# Mutating a minibinder against a nitrogen regulatory protein

The target was a nitrogen regulatory protein from Chitinibacteraceae.

Target sequence: MVTHPMNIAELIKPETILLDLNVSTRNRLFEEIARKLEQQYGLNRDQIVKSLIAREELGSTALGLGMALPHARLKGLTEAKAVYVRTTLALPFDAPDGKPVSHVLALLVPERATEAHLQLLASVAQLFSDQDFRQRLRSCATPDAVYQLFQTSAQA

Starting binder: NEEEEEEEEEEEKEEFKITLKTFWQKPVDEIIEAFKMDEEEEEEFKKKAKKIFKKALKKIDENN

Backbone model:
């Protein structure tokens, strides 16, 4: 009964990397994430926003250190999807360390995902815990640079 | 000051790990509720979740 660990690098695509996004609230951030997923995969924008907000209401998905990992199980989804966002200004996110958030990795997974969902969250948390990774992420100038950073840093 | 930077990094890592311990409870509880797990199913799933997160916390410690 072995579940294969999902590698976050497999989910990160240049097309769903948003750099220097100009939003001032968490809800507007979720709307822009949902808009991108609708554009790229034809997913239901309202359903995505609702799911992310519902998860947030259970407790902030901020991890501290300027990072957040919004996530939800989404009805009708057959494959996990990810969107990485870096905002121009750090947002209030009710983080446990009191710091605002400027780096966001949103994860949407199939409704029936259980262990795979948790393994994916763990994979991202490991990357975000690494100070060198966070520093490099702040310095990326293009979506391709972010994509390459995830490719070389994941699975370590 | 190199000594202050190392102490600050250690404090950040410990605070991050504390956050993760509470952060991961939410998706675990939500899955248990959504699947309407009975006591045996819940116990088994919680064991699997704990193993996943314990492995992650160990790797965070090893990434110095």
């Amino acid at each position: 009964m072995v579940t294969h660990p999902m590698n976050i690098a497999e989910l990160i695509k240049p097309e769903t990397i948003l750099l220097d996004l100009n939003v001032s609230t968490r809800n507007r951030l979720f709307e822009e994430i949902a808009r991108k997923l609708e554009q790229q995969y034809g997913l239901n924008r309202d359903q995505i926003v609702k799911s992310l907000i519902a998860r947030e209401e259970l407790g902030s998905t901020a991890l501290g250190l300027g990072m957040a990992l919004p996530h939800a199980r989404l009805k009708g989804l057959t494959e996990a999807k990810a969107v990485y966002v870096r905002t121009t200004l750090a947002l209030p996110f009710d983080a446990p360390d009191g710091k605002p958030v400027s780096h966001v990795l949103a994860l949407l997974v199939p409704e029936r995902a259980t262990e795979a969902h948790l393994q994916l969250l763990a994979s991202v948390a490991q990357l975000f815990s690494d100070q060198d990774f966070r520093q490099r992420l702040r310095s990326c100038a293009t979506p391709d640079a972010v994509y390459q950073l995830f490719q070389t840093s994941a699975q370590a | 000051n190199e000594e202050e930077e190392e102490e600050e990094e250690e404090e950040e890592k410990e605070e991050f790990k504390i956050t993760l311990k509470t952060f991961w409870q939410k998706p675990v509880d939500e899955i248990i509720e959504a699947f309407k797990m009975d006591e045996e199913e819940e116990e088994e799933f919680k064991k699997k979740a704990k193993k996943i997160f314990k492995k992650a916390l160990k790797k965070i410690d090893e990434n110095n």

All structures and binding outcomes here were computed, not measured.

## 1. Leu20Glu/Ile52Phe

Under Leu20Glu/Ile52Phe, predicted binding was far worse than for the starting design, which remained the baseline. Binder Leu20 had rested on target Ala125, and binder Ile52 on target Glu115, Leu118 and Gln119. The mutant could not be placed reliably. Burying a carboxylate or crowding in a ring could each have been responsible.

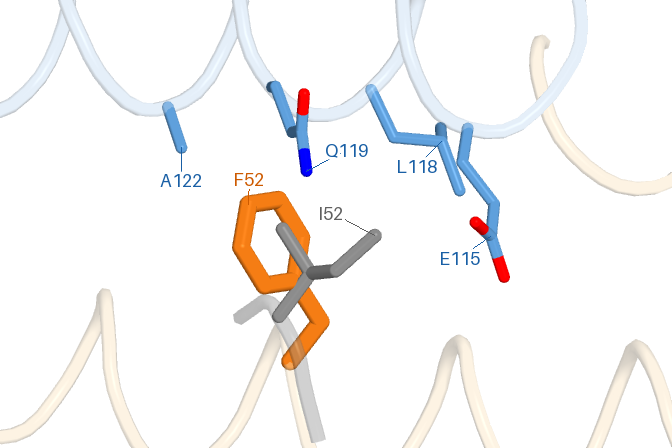
Ile52Phe beside target Glu115, Leu118 and Gln119, with the old side chain gray, the new one orange and target residues blue. Dashes in these pictures mark polar contacts in a single prediction; the text follows the consensus of the predictions, so the two can differ.

## 2. Ala34Leu/Ala56Gln

Predicted affinity for Ala34Leu/Ala56Gln was severely compromised. The new leucine reached target Arg73, and the glutamine hydrogen-bonded to the backbone of target Ala122. However, binder Phe45 and Ile60 lost touch with target Thr114 and Gln126, respectively, so the larger side chains may have disturbed the fit nearby.

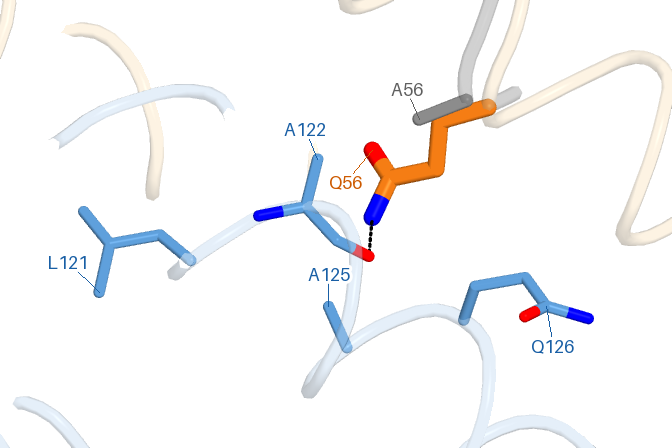
Ala56Gln with target Ala122, Ala125 and Gln126.

## 3. Glu9Lys/Phe23Asn

With Glu9Lys/Phe23Asn, the target was expected to be held far more weakly. Binder position 9 still met target Gln131 but lost its hydrogen bond. Binder Phe23 had nestled among target Thr61, Leu63, Leu69 and His71, whereas asparagine only grazed Ser60 and Ala62. Removing the ring from that largely nonpolar patch seemed the likelier cause.

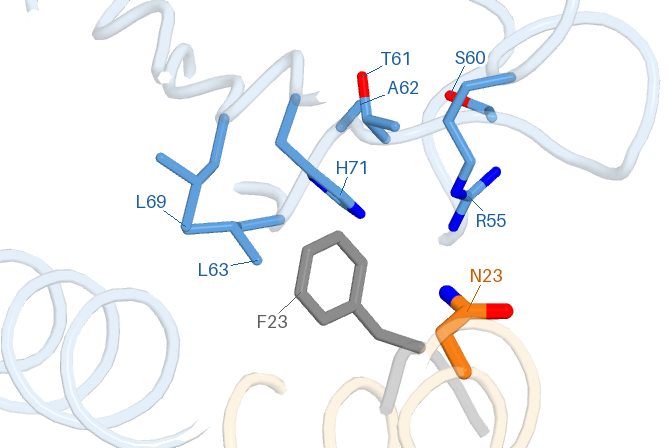
Phe23Asn among target Thr61, Leu63, Leu69 and His71.

## 4. Phe16Ile/Phe35His

Under Phe16Ile/Phe35His, modelled binding was much worse. Binder Phe16 had covered target Leu63, Leu65, Phe128 and Ser129, while binder Phe35 lay against target Arg112 and Thr114. No dependable structure emerged, but isoleucine may have been too small to replace the first ring, or histidine too polar for the second.

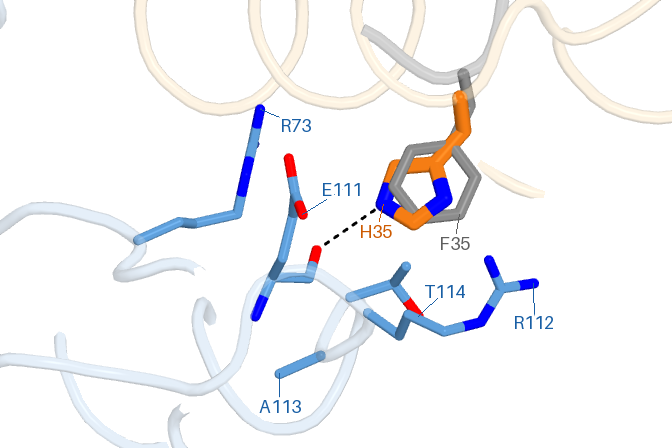
Phe35His near target Arg73, Arg112 and Thr114.

## 5. Leu20Val/Glu30Tyr

Computed affinity for Leu20Val/Glu30Tyr fell sharply. Valine shortened the side chain facing target Ala125, and tyrosine removed the charge that had formed a salt bridge with target Arg73. The mutant's position on the target was too uncertain to show what replaced either contact.

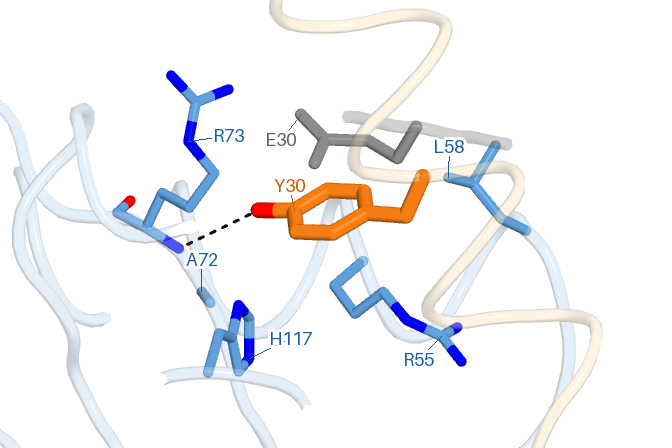
Glu30Tyr with target Arg55, Leu58 and Arg73.

## 6. Phe16Ile/Ile60Val

With Phe16Ile/Ile60Val, the predicted hold on the target was far weaker. The ring over target Leu63, Leu65 and Phe128 was again removed, and the side chain meeting target Gln126 and Ser129 was trimmed. There was no trustworthy complex to inspect, but this second large loss with Phe16Ile suggested that hydrophobicity alone was insufficient there.

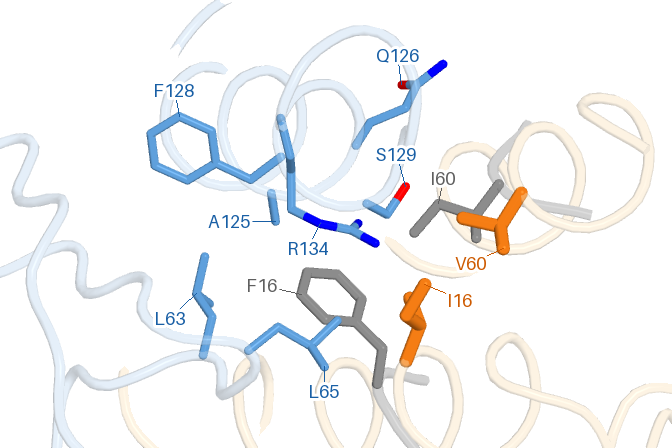
Phe16Ile/Ile60Val facing target Leu63, Leu65, Gln126, Phe128 and Ser129.

## 7. Leu20Arg/Lys59Glu

Under Leu20Arg/Lys59Glu, binding was predicted to be far worse. The glutamate kept position 59's contact with target Gln126, but the arginine left target Ala125 and found no lasting partner. Glutamate, valine and arginine at binder position 20 had all accompanied large losses, hinting that both leucine's size and its nonpolar character mattered.

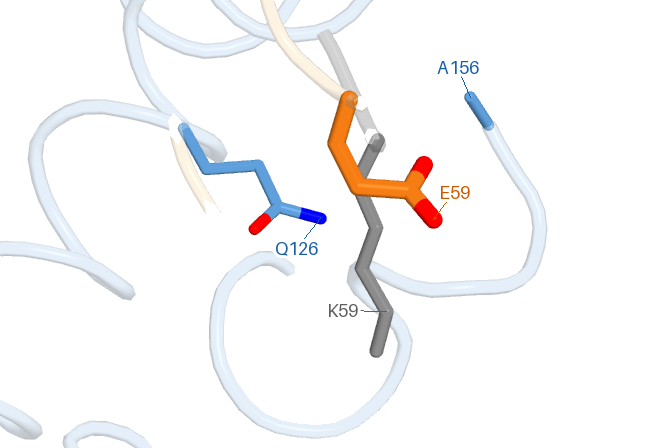
Lys59Glu beside target Gln126 and Ala156.

## 8. Phe16Ser/Phe45Arg

Modelled affinity for Phe16Ser/Phe45Arg was heavily compromised, and the binding geometry was unresolved. Serine offered little to cover target Leu63, Leu65 and Phe128, while arginine put a charge where a ring had met target Thr114 and Leu118. Lost hydrophobic packing at either site was a plausible explanation.

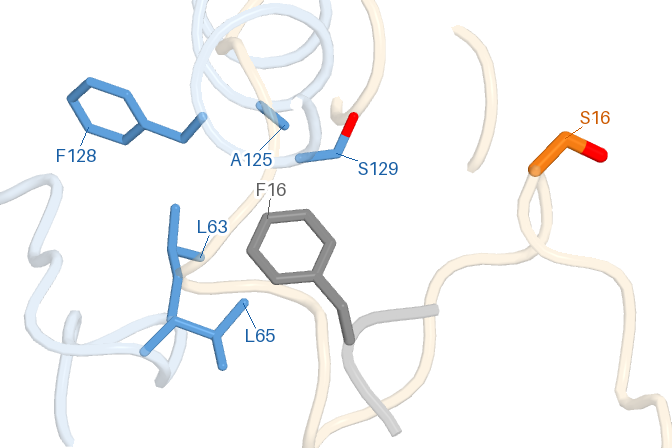
Phe16Ser laid onto the baseline's pose, with target Leu63, Leu65 and Phe128.

## 9. Lys48Asp/Ala49Asn

Had Lys48Asp/Ala49Asn been adopted, the expected grip would have been much weaker. Binder Lys48 had formed a salt bridge with target Glu115, whereas aspartate, shorter and negative, made no consistent contact. The asparagine pressed a polar side chain against target Leu118, probably another poor match.

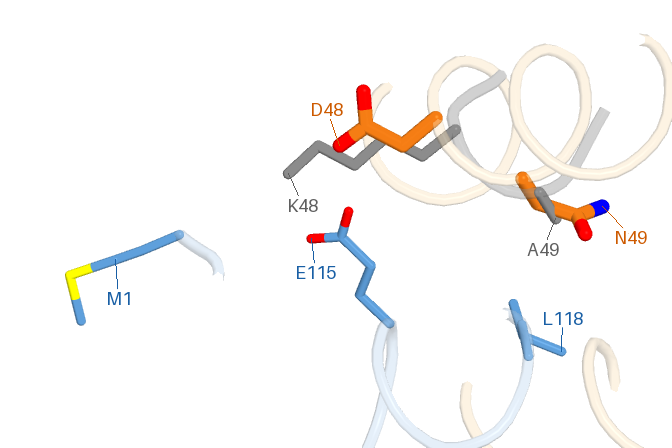
Lys48Asp/Ala49Asn near target Glu115 and Leu118.

## 10. Ala34Leu/Ile60Met

Under Ala34Leu/Ile60Met, computed binding was worse. The methionine reached target Ala125 as well as Gln126 and Ser129, and the leucine met target Arg73. As in mutant 2, though, binder Phe45 lost target Thr114. Binder Ala56 also lost target Gln126, so the added bulk may have cost more than it gained.

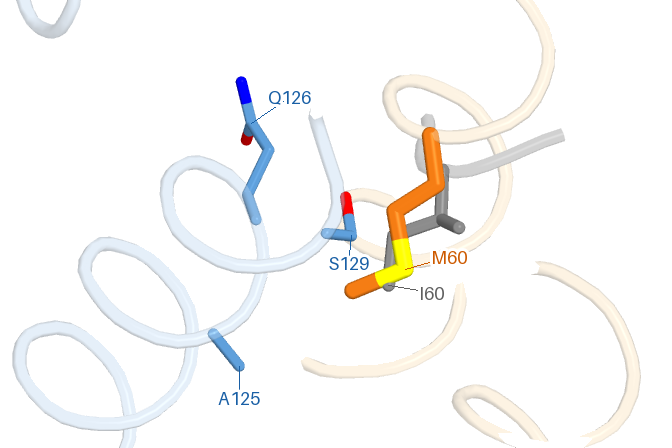
Ile60Met against target Ala125, Gln126 and Ser129.

## 11. Pro27Glu/Asn63Gln

Predicted affinity for Pro27Glu/Asn63Gln improved, and this mutant became the baseline. Binder Pro27 had leaned on target Leu118 and Leu121. Glutamate kept the Leu121 contact while adding a salt bridge to target Arg55 and a hydrogen bond to target His71. Replacing a proline may also have steadied the first helix.

In the binder's tail, Asn63 had lacked a regular partner, but the longer glutamine hydrogen-bonded to target Ser129 and the Gln126 backbone, and touched Asp130. Either mutation, or both, could have supplied the gain.

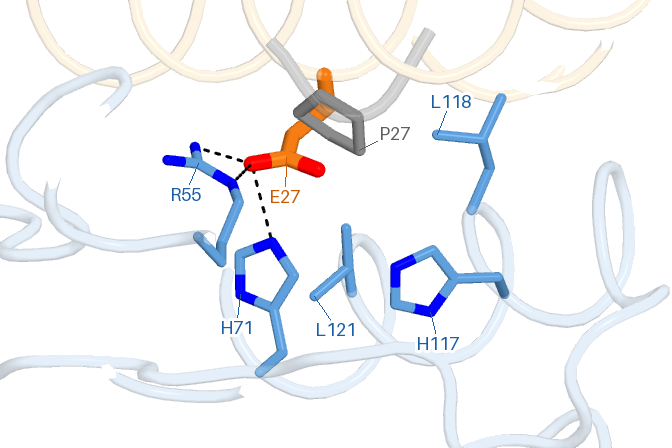
Pro27Glu with target Arg55, His71, Leu118 and Leu121.

## 12. Glu12Trp/Phe45Leu

With Glu12Trp/Phe45Leu, the target was predicted to be held more weakly than by the new baseline. Tryptophan lay against target Leu65, Ser129 and Arg134 but gave up the salt bridge to that arginine. On the binder's second helix, leucine only brushed target Leu118 and missed Thr114. Both losses could have contributed.

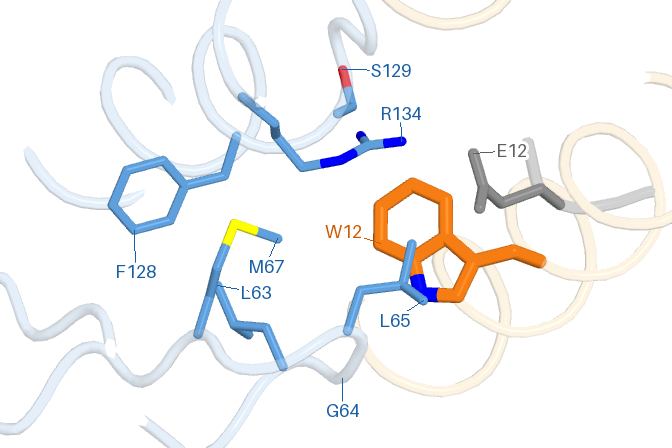
Glu12Trp beside target Leu65, Ser129 and Arg134.

## 13. Glu9Lys/Ala49Trp

Under Glu9Lys/Ala49Trp, modelled binding was far worse. The lysine stayed against target Gln131 and the tryptophan reached target Leu118, but binder Ile31 and Phe45 both lost target Thr114. Ala49Asn had accompanied the same Phe45 loss, suggesting little spare room at position 49, although Glu9Lys had now appeared in two poor mutants as well.

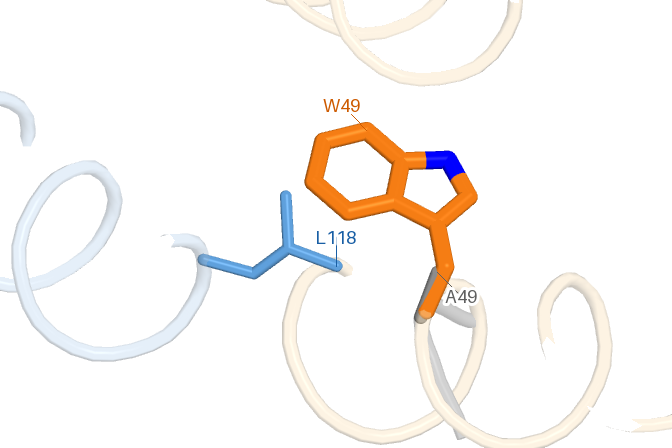
Ala49Trp next to target Leu118.

## 14. Lys26Leu/Phe35Met

Computed affinity for Lys26Leu/Phe35Met improved, and both mutations joined the baseline. Binder position 26 stayed peripheral: lysine had skimmed target Gly59, and leucine skimmed Arg55, Leu58 and Gly59. Methionine met target Arg73, Arg112 and Thr114, just as phenylalanine had. The contacts did not explain the gain, though removing a positive charge near target Arg55 might have helped.

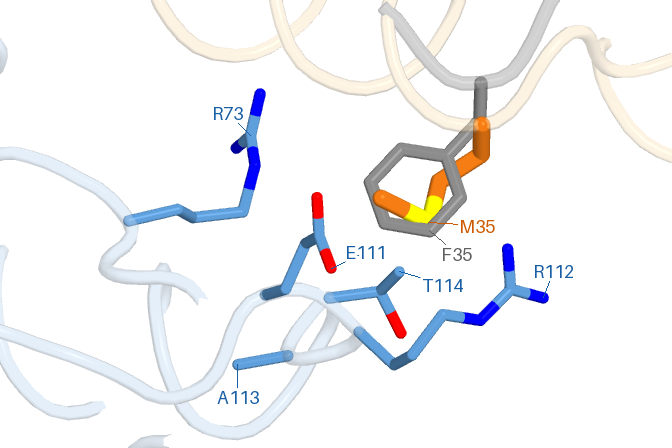
Phe35Met among target Arg73, Arg112 and Thr114.

## 15. Glu9Gln/Ala34Glu

With Glu9Gln/Ala34Glu, the target was expected to be held about as tightly, so the baseline stood. The glutamine hydrogen-bonded to target Gln131. Binder Glu34 formed a salt bridge with target Arg73 while binder Glu30 lost its own, which looked like an exchange of partners with no net benefit.

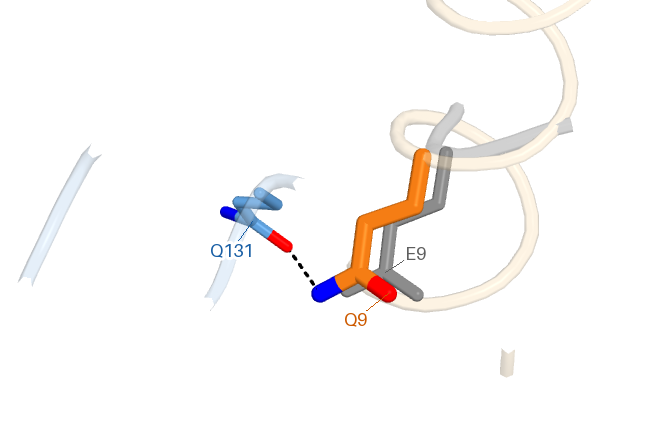
Glu9Gln beside target Gln131.

## 16. Glu9Gln/Glu30Ile

Under Glu9Gln/Glu30Ile, predicted binding was essentially unaffected, and neither mutation was kept. Isoleucine traded the salt bridge with target Arg73 for packing against target Arg55 and Leu58. That packing, or the glutamine's hydrogen bond to target Gln131, may have made up the difference.

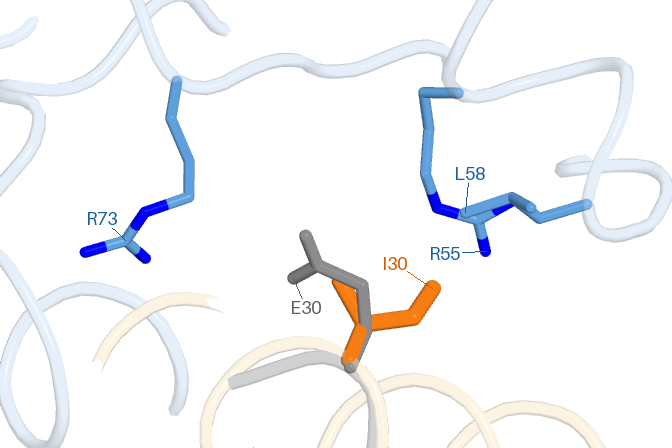
Glu30Ile with target Arg55, Leu58 and Arg73.

## 17. Val28Ala/Ala34Glu

Modelled affinity for Val28Ala/Ala34Glu was compromised. Binder Glu34 again took over target Arg73, while alanine lost valine's light contact with target Leu118. Since Ala34Glu had been tolerated in mutant 15, suspicion fell on Val28Ala.

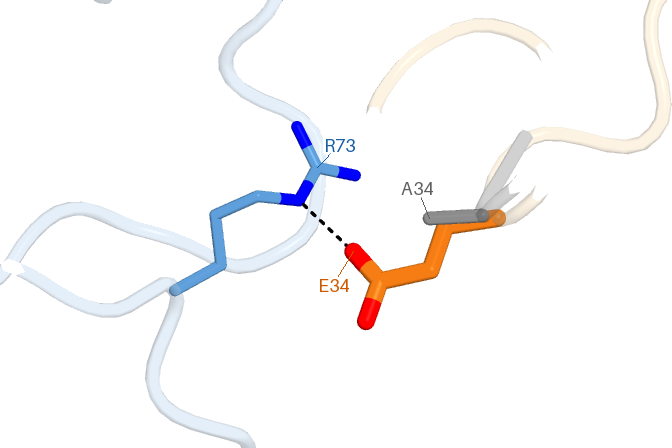
Ala34Glu facing target Arg73.

## 18. Val28Ala/Glu30Ile

Had Val28Ala/Glu30Ile been adopted, the predicted hold would have been weaker. The isoleucine again met target Arg55 and Leu58, and the alanine again fell short of target Leu118. In both Val28Ala mutants, binder Gln63 also lost its hydrogen bond to the target's Gln126 backbone. Valine may have helped seat the binder, though it was never mutated alone.

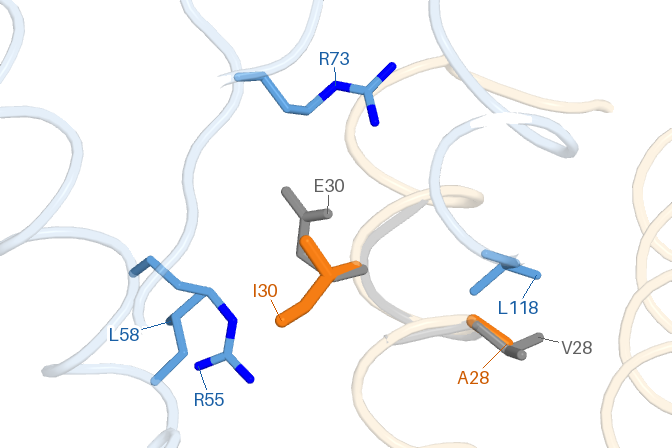
Val28Ala/Glu30Ile with target Arg55, Leu58, Arg73 and Leu118.

## The resulting design and what the predictions favor

The best design overall was mutant 14, which carried Lys26Leu/Pro27Glu/Phe35Met/Asn63Gln and had a confidently predicted interface.

Final binder: NEEEEEEEEEEEKEEFKITLKTFWQLEVDEIIEAMKMDEEEEEEFKKKAKKIFKKALKKIDEQN

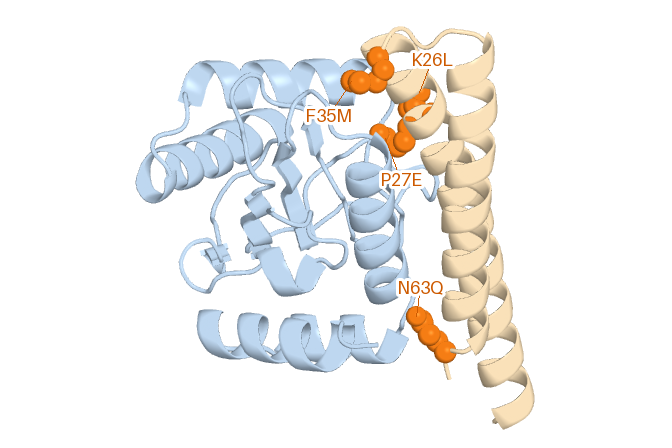
The final complex, with the target pale blue, the binder pale orange and side chains that differ from the start as orange spheres.

Mutations always came in pairs, so preferences at single positions are inferences. Chiefly, the predictions favor a well-fitted hydrophobic face: binder Phe16 over target Leu63, Leu65 and Phe128, binder Leu20 on target Ala125, and binder Phe23 against target Thr61, Leu63 and His71. Around target Leu118, they favor keeping the binder's Val28, Phe45 and Ile52, alongside the untested Trp24 and Ile31.

Around that face, they favor complementary charges, with binder Glu12, Glu27 and Lys48 meeting target Arg134, Arg55 and Glu115, respectively. They also favor binder Gln63 hydrogen-bonding near target Ser129, and the binder pair Leu26 and Met35. There appears to be some latitude at binder positions 9, 30 and 34, where glutamine, isoleucine and glutamate, respectively, were tolerated.

The predictions disfavor shrinking or charging the central hydrophobic residues, placing an acid opposite target Glu115, and enlarging binder Ala49. Extra bulk at binder positions 34 and 56 also deserves caution, because its new contacts came with the loss of existing ones.